Designing a minibinder against a Flavobacteriales periplasmic binding fold protein

The target is a type 1 periplasmic binding fold superfamily protein from Flavobacteriales, or possibly one domain of it: MKKLQLLAIMAIFLFISCSDDHDEADHVHEQEVFTTMTITLVPSDGSSNIILQTEDLDGDGPNAPAITVSGKLKASNTYTGSIKWYNKTETPAEDMTPEIVEEKDEHQVFYTVGSGLTMTVSDLSKDSKGNTFGHTFSLKSLSASSGKLTVTLIHEPTKPNDGNVSTVGGATDIAATFDLVIE

The starting design is a 66-residue minibinder: QEESAEEYFDRRLERYLYYFLMRFFRAFYHRRYPGLSEEEIMRYTRFMTAIYLPGAYRYYRRLLLQ

Co-folded model of the target and the binder:
């Protein structure tokens, strides 16, 4: 373990019993806050777009996010996918998307297709070094099915990696599980 | 107006501690509860980070400005 990591671990132990007093330090915010992730699937057959969205406006609260899916996917179809991110705790709401795309070498989107959901995700966009960024993608639906798709934005994952979100390290910026139906 | 050196320091310290705690708790939950989804892990890590960040920030700010 690096010396800096060890020192930070020691600091965490010191804060387990720390006071929760408020002071002038509460005036400074630098962390990126993600309230909303919106995924747009554009079908190749010209039918209506499918919108997947997670939104949690209380930020770091314990409540589950509001998750919506605008329609069902059609079997044996191809969709072009893209993602937008927002921080709606700001006034006006902040579009985080340009910053994340600019920082593509330090971010990655992971797609976890649950068992029973008959689809593939491919053609993931690349960062400046040719590693996966995944902000855009291709989605091919196969036979009729239903299941879960989990989409995860990781800040500073280890790259390159094998696409297994659980082993790449980093910090989760936003993640959501969508219940999808292919018919 | 121009940002003071103290304001710049405060922003950078909070950001560093935030991502450190988020990484730490994410690794903890992955190791301790391997069946959790990334959405569940996100919720737990955000909650724990919100609990510990204010205390960690006040401690290191005081230590580094001595």
């Amino acid at each position: 373990m690096k010396k800096l990591q060890l020192l930070a671990i020691m600091a965490i132990f010191l804060f387990i019993s720390c006071s929760d007093d408020h002071d002038e330090a509460d005036h400074v915010h630098e962390q990126e806050v993600f309230t909303t992730m919106t995924i747009t699937l554009v079908p190749s057959d010209g039918s209506s777009n499918i919108i997947l969205q997670t939104e949690d406006l209380d930020g770091d609260g314990p409540n589950a996010p509001a998750i919506t899916v605008s329609g069902k996917l059609k079997a044996s179809n191809t969709y072009t996918g893209s993602i937008k991110w927002y921080n709606k705790t700001e006034t006006p709401a902040e579009d985080m998307t340009p910053e994340i795309v600019e920082e593509k070498d330090e971010h990655q989107v992971f797609y976890t297709v649950g068992s029973g959901l008959t689809m593939t995700v491919s053609d993931l966009s690349k960062d400046s070094k040719g590693n996966t960024f995944g902000h855009t993608f291709s989605l091919k639906s196969l036979s009729a099915s239903s299941g879960k798709l989990t989409v995860t934005l990781i800040h500073e994952p280890t790259k390159p990696n094998d696409g297994n979100v659980s082993t790449v390290g980093g910090a989760t910026d936003i993640a959501a599980t969508f219940d999808l139906v292919i018919e | 107006q121009e940002e003071s050196a103290e304001e710049y320091f405060d922003r950078r310290l909070e950001r560093y501690l935030y991502y450190f705690l988020m990484r730490f708790f994410r690794a903890f939950y992955h190791r301790r509860y391997p069946g959790l989804s990334e959405e569940e892990i996100m919720r737990y890590t955000r909650f724990m980070t919100a609990i510990y960040l204010p205390g960690a920030y006040r401690y290191y700010r005081r230590l580094l400005l001595q």

Two binder helices lie against the target's strand from Ala171 to Thr177, the loops around Glu156 and Val165, and a greasy stretch near its N-terminus. All structures and outcomes here are computed, not measured. Mutations are always in the binder, and each variant is built on and compared with the best design so far.

The first variant combines Glu14 to Trp, Leu21 to Phe, Arg26 to Tyr and Arg46 to Val, and ranks far lower. It has no reliable placement on the target. Both arginines had hydrogen-bonded to target backbone, Arg26 at Val165 and Gly169, Arg46 at Phe34 and Asp173. Tyrosine offers only one polar group, and valine none.

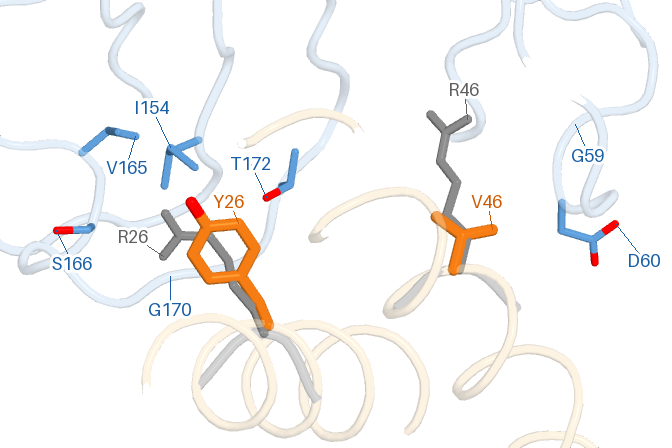
Arg26 to Tyr and Arg46 to Val overlaid on the earlier pose near target Val165, Thr172 and Asp60, with old side chains gray, new ones orange and the target blue. These views use one predicted model apiece and draw its polar contacts as dashes; only those that persist from model to model count as bonds in the text.

With Glu14 to Ser, Tyr19 to Lys, Tyr59 to Asn and Arg61 to Lys, predicted affinity falls sharply and the pose is uncertain. Tyr19 had rested against the target's His155 and Ala171, and Tyr59 against its Phe15. Losing both flat rings may be the cost.

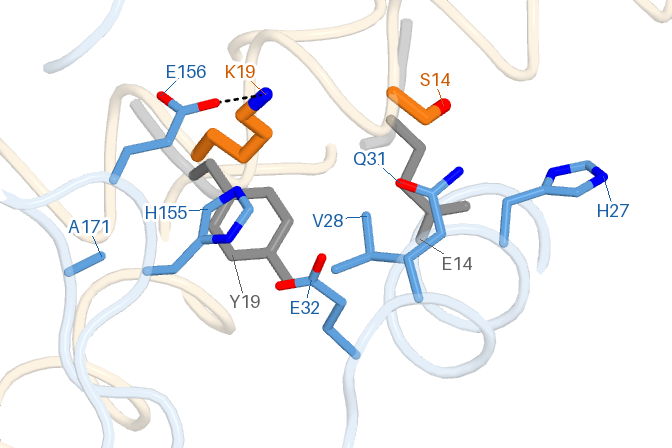
Tyr19 to Lys and Glu14 to Ser near target Val28, Glu32 and His155.

Arg15 to Lys, Met22 to Ala, Arg32 to Asn and Thr45 to Gln together score above the start. Thr45 had no steady partner, whereas the longer glutamine reaches the target's Ala171 and Thr172 and hydrogen-bonds to the Thr172 backbone. The other three positions make little contact, so Gln45 is the likeliest contributor, though it is not tested alone. All four mutations carry forward.

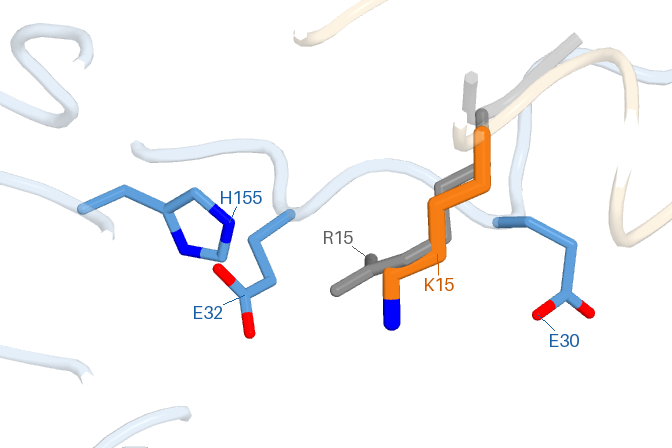
Arg15 to Lys near target Glu30, Glu32 and His155.

Next, Arg11 to Gln, Lys15 to Arg, Glu38 to Asp and Ala56 to Pro are predicted to be very harmful. No dependable pose emerges. Proline could kink the second helix where Ala56 met the target's Phe15, and aspartate may fall short of the target's Val165, which Glu38 touched.

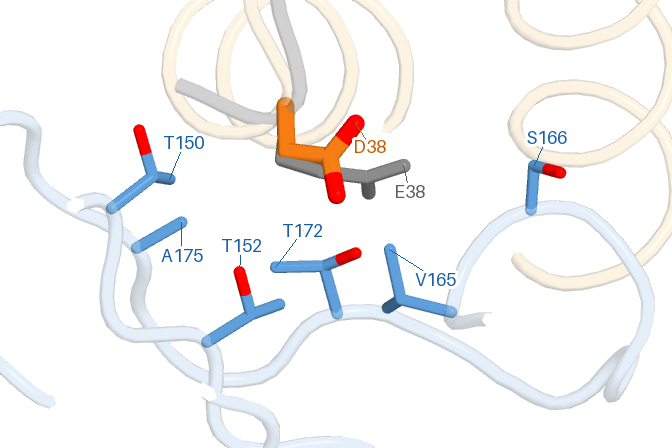
Glu38 to Asp overlaid on the earlier pose near target Thr150, Thr152 and Val165.

A variant with Arg11 to Asn, Gln45 to Asn, Tyr52 to Ile and Arg58 to His ranks much lower. Its position on the target is unresolved. Asparagine shortens the side chain that reached the target's Thr172, isoleucine removes a ring from target Ile12, Phe13 and Ile16, and mostly neutral histidine is a poor substitute in Arg58's salt bridge to target Glu24.

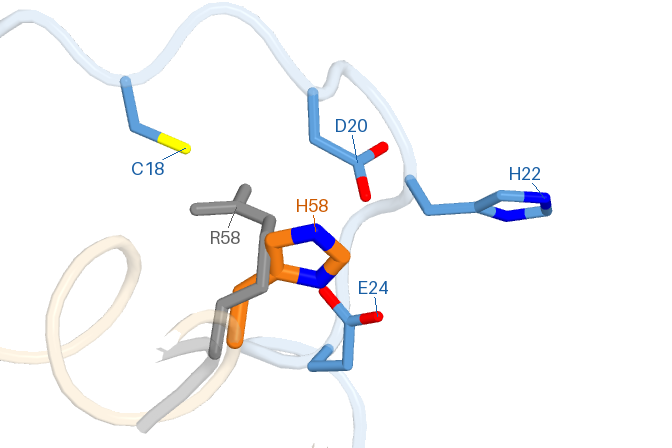
Arg58 to His overlaid on the earlier pose near target Cys18, Asp20 and Glu24.

Combining Arg23 to His, Arg26 to Asn, Arg58 to Tyr and Tyr59 to Val sends predicted affinity steeply down, with no trustworthy pose. The arginines had supplied salt bridges to the target's Glu156 and Glu24 and hydrogen bonds around its Gly169, so much of the polar anchoring probably goes at once.

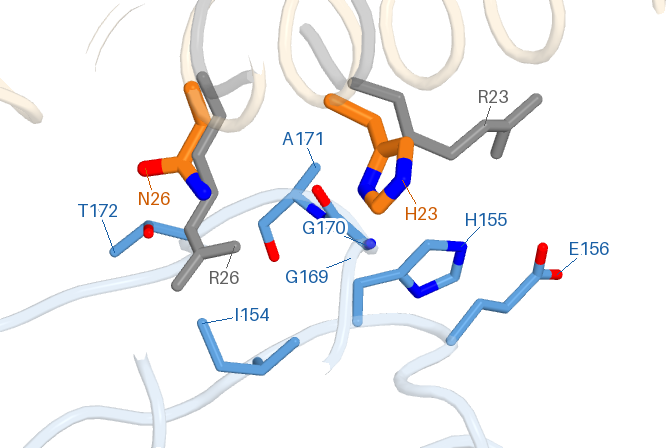
Arg26 to Asn and Arg23 to His overlaid on the earlier pose near target Glu156, Gly169 and Thr172.

Met42 to Ala, Arg43 to Met, Ile51 to Val and Arg58 to Ser score far below the best design so far. The binder finds no clear placement. Met42 had covered the target's Thr172, Ile174 and Ala175, a surface too broad for alanine, and serine cannot form a salt bridge with target Glu24.

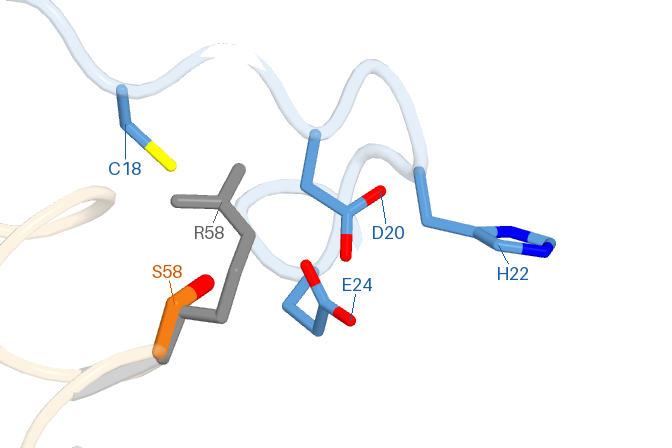
Arg58 to Ser overlaid on the earlier pose near target Cys18, Asp20 and Glu24.

For Tyr19 to Arg, Phe24 to Tyr, Gln45 to Gly and Ala56 to Leu, predicted affinity drops heavily. Arg19 gains a salt bridge to the target's Glu156, but the binder shifts, with Tyr24 and Leu56 meeting residues nearer the target's N-terminus. Gly45 loses its hold, and hydrogen bonds to target backbone at Thr177 and Phe34 disappear. The new charge pair apparently cannot repay those losses.

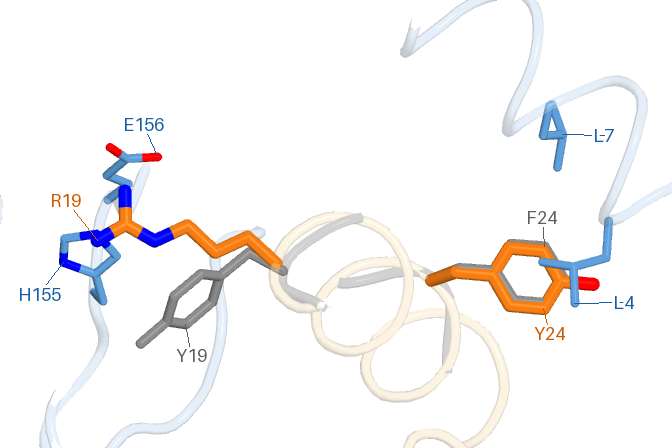
Tyr19 to Arg and Phe24 to Tyr near target Leu4, Leu7, His155 and Glu156, with the old binder overlaid on the new pose.

The set Tyr18 to His, Tyr19 to Leu, Glu38 to Asp and Arg43 to Leu is predicted to be strongly harmful, and its pose is in doubt. Positions 18 and 43 had little contact, pointing toward the other two. Leucine cannot make Tyr19's hydrogen bond to the target's Glu32, and aspartate again shortens the reach toward its Val165.

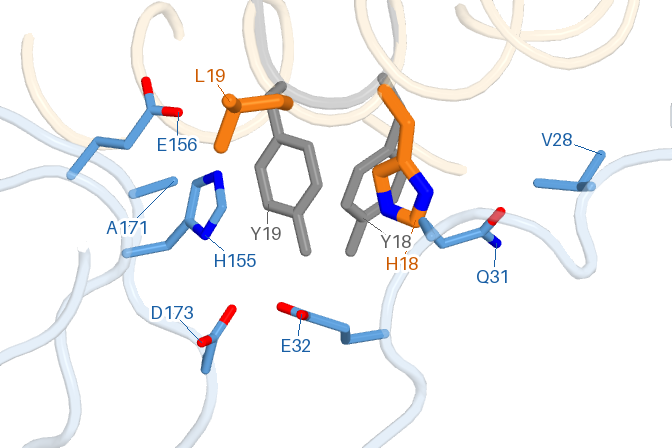
Tyr19 to Leu and Tyr18 to His overlaid on the earlier pose near target Gln31, Glu32 and His155.

Glu14 to Tyr, Ala22 to Met, His30 to Lys and Asn32 to Arg are predicted to be harmless, ranking about level. Tyr14 still touches the target's Val28 and Lys30 its Ser166, while the other two stay marginal or free. These positions seem tolerant here, but the mutations are not kept.

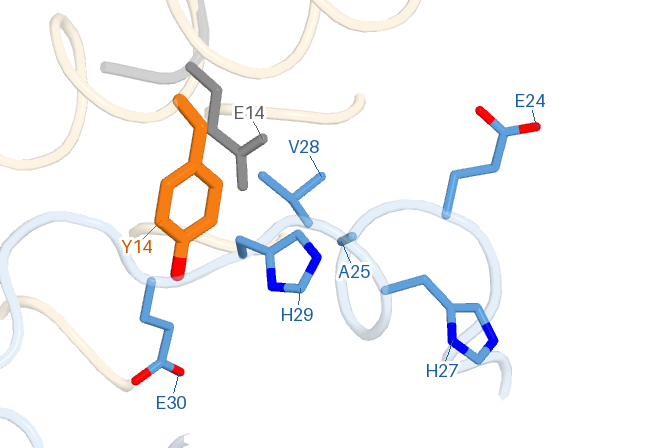
Glu14 to Tyr near target His27, Val28 and Glu30.

With Arg26 to Ile, Glu39 to Asp, Gln45 to Met and Tyr59 to Arg, the design ranks far lower and cannot be placed reliably. Isoleucine and methionine lack the donors that bonded to target backbone, and aspartate may not reach the target's Thr177 as Glu39 did.

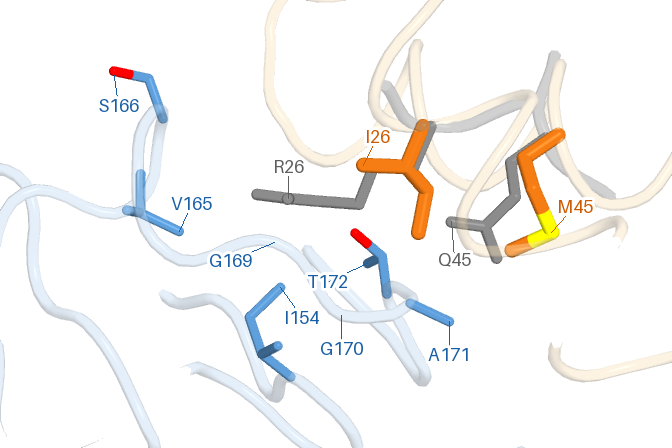
Arg26 to Ile and Gln45 to Met overlaid on the earlier pose near target Val165, Gly169 and Thr172.

Predicted affinity after Tyr18 to Glu, Arg23 to Phe, Phe24 to Met and Gly55 to Leu is much lower. Phe23 lies against the target's His155, Glu156, Gly170 and Ala171 but gives up the Glu156 salt bridge. The binder shifts, and Met24 trades target Ile9 and Phe13 for Met10. Burying an acid without a partner may offset the added packing.

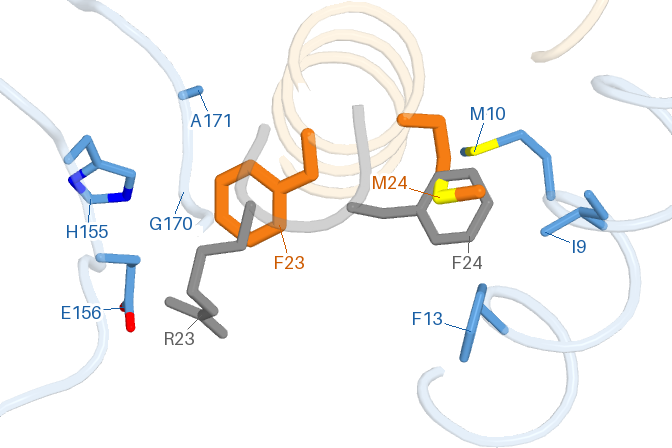
Arg23 to Phe and Phe24 to Met near target Met10, Phe13, His155 and Glu156.

With Tyr8 to Glu, Glu14 to Arg, His30 to Arg and Arg46 to Lys, predicted affinity rises. Lys46 keeps the bond to the target's Asp173 backbone, gives up Phe34 and lies against Asp60. Arg14 and Arg30 retain their predecessors' partners, and Glu8 has none. The pose shifts, and binder Lys15 gains a salt bridge to target Glu103. Extra positive charge may suit this acidic surface, though no mutation is isolated. All four carry forward.

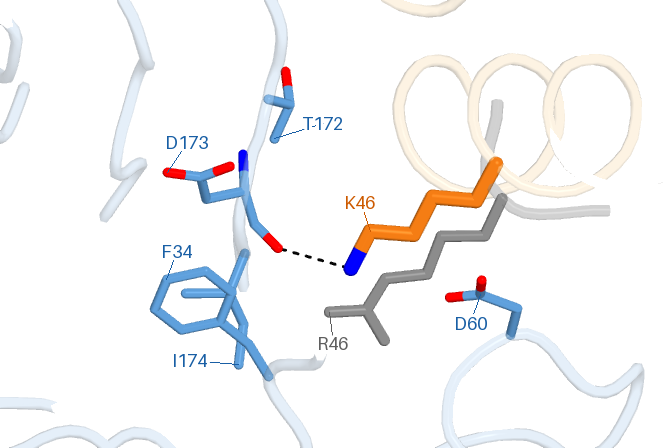
Arg46 to Lys near target Phe34, Asp60 and Asp173.

Arg14 to Ile, Arg26 to Asn, Gln45 to Leu and Ala56 to Thr together score far lower. In a shifted pose, Asn26 still touches the target's Ala171 but makes none of arginine's hydrogen bonds, and the other three lose steady contact. This suggests that position 26 needs length as well as polarity.

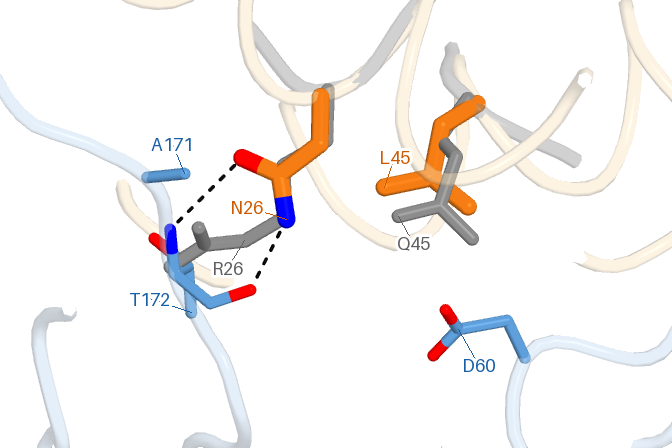
Arg26 to Asn and Gln45 to Leu near target Asp60, Ala171 and Thr172, with the old binder overlaid on the new pose.

Arg14 to Leu, Glu39 to Gln, Gln45 to Phe and Arg58 to Leu bring a large fall in predicted affinity and an unsettled pose. Glu39 had hydrogen-bonded to the target's Thr177, which neutral glutamine may do less well. Leucine cannot replace Arg58's bonds to target Ile16, Ser19 and Glu24, nor phenylalanine the bond from Gln45.

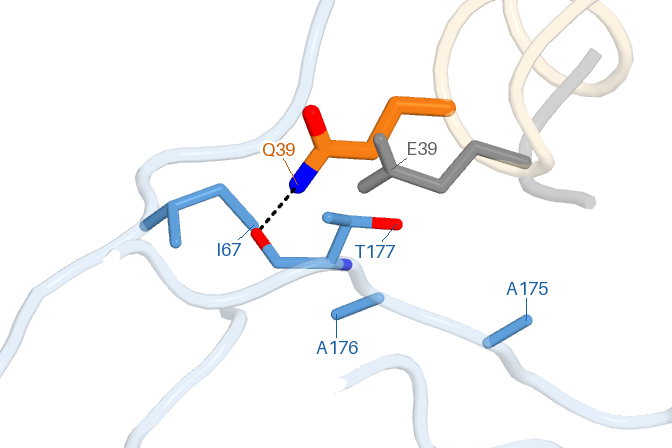
Glu39 to Gln near target Ala175, Ala176 and Thr177.

A variant carrying Arg14 to Met, Arg30 to Tyr, Lys46 to Thr and Gly55 to Asp ranks far below the best design so far. No credible pose results. Threonine is probably too short to reach the target's Asp173, and aspartate may crowd the spot where Gly55's backbone bonded to target Ser17.

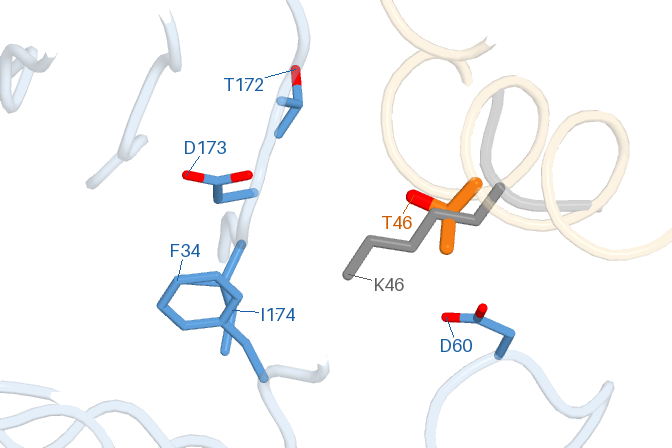
Lys46 to Thr overlaid on the earlier pose near target Phe34, Asp60 and Asp173.

Glu8 to Arg, Ala22 to Met, Arg30 to Lys and Asn32 to Arg are predicted to be very harmful. Their own contacts hardly change and do not explain this, although the binder shifts and its Leu21, Phe24 and Phe25 leave the target's Met10. Met22, Lys30 and Arg32 were tolerated together earlier, so Arg8 or the changed background may be responsible.

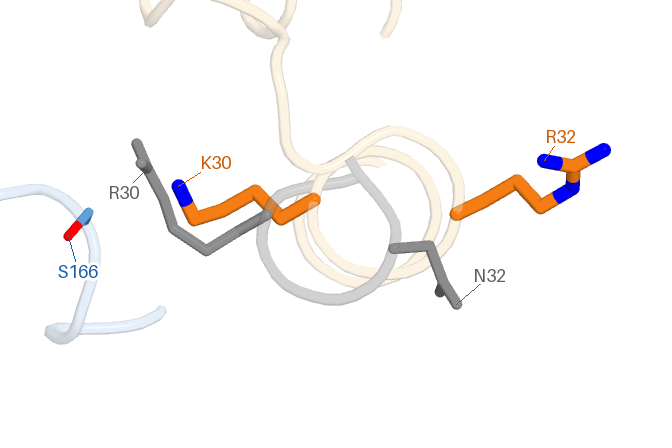
Arg30 to Lys and Asn32 to Arg, with target Ser166.

Arg14 to Tyr, Lys15 to Arg, Gln45 to Thr and Lys46 to Arg score far below the best design so far. Arg15 adds a salt bridge to the target's Glu32 and Arg46 regains the backbone of its Phe34, but Thr45 loses contact and the binder's backbone bonds to target Ser17 vanish. Those losses may outweigh the gains.

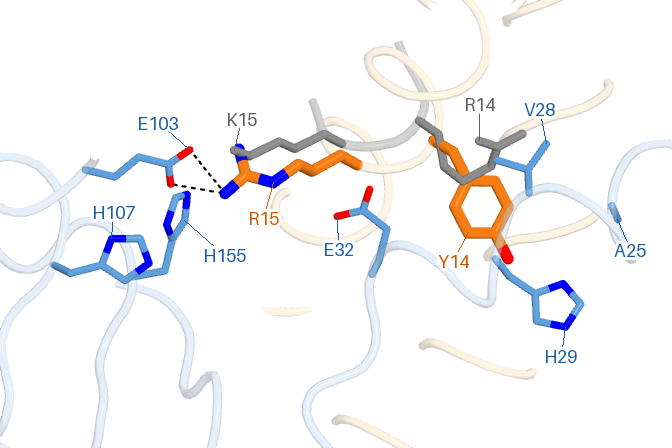
Lys15 to Arg and Arg14 to Tyr near target Val28, Glu32 and Glu103.

The best design overall carries Glu8, Arg14, Lys15, Ala22, Arg30, Asn32, Gln45 and Lys46, and ranks above the start with a confidently predicted interface: QEESAEEEFDRRLRKYLYYFLARFFRAFYRRNYPGLSEEEIMRYQKFMTAIYLPGAYRYYRRLLLQ

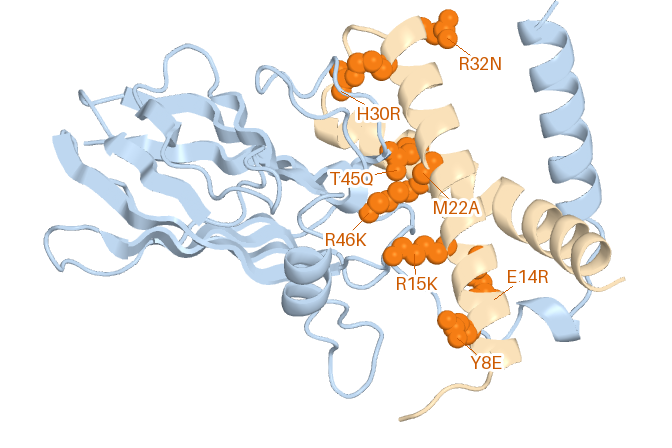
The final complex, with the target pale blue, the binder pale orange and side chains that differ from the start as orange spheres.

Because mutations always came in groups, the lessons for single positions are inferences. The predictions favor long polar side chains that reach target backbone: Arg26 at Val165 and Gly169, Glu39 at Thr177, Gln45 at Thr172 and Lys46 at Asp173. They also favor positive charges facing the target's acids, with Lys15 at Glu103, Arg23 at Glu156 and Arg58 at Glu24.

Packing comes from binder Tyr19 against target His155 and Ala171, and binder Met42 across the strand around target Ile174. The binder's Leu21, Phe24, Phe25, Tyr52, Tyr59 and Tyr60 cover the target's hydrophobic N-terminal helix. The predictions favor keeping these large and positions 55 and 56 small. They argue against shortening the polar anchors or making them greasy, and against gaining a salt bridge at the expense of backbone hydrogen bonds.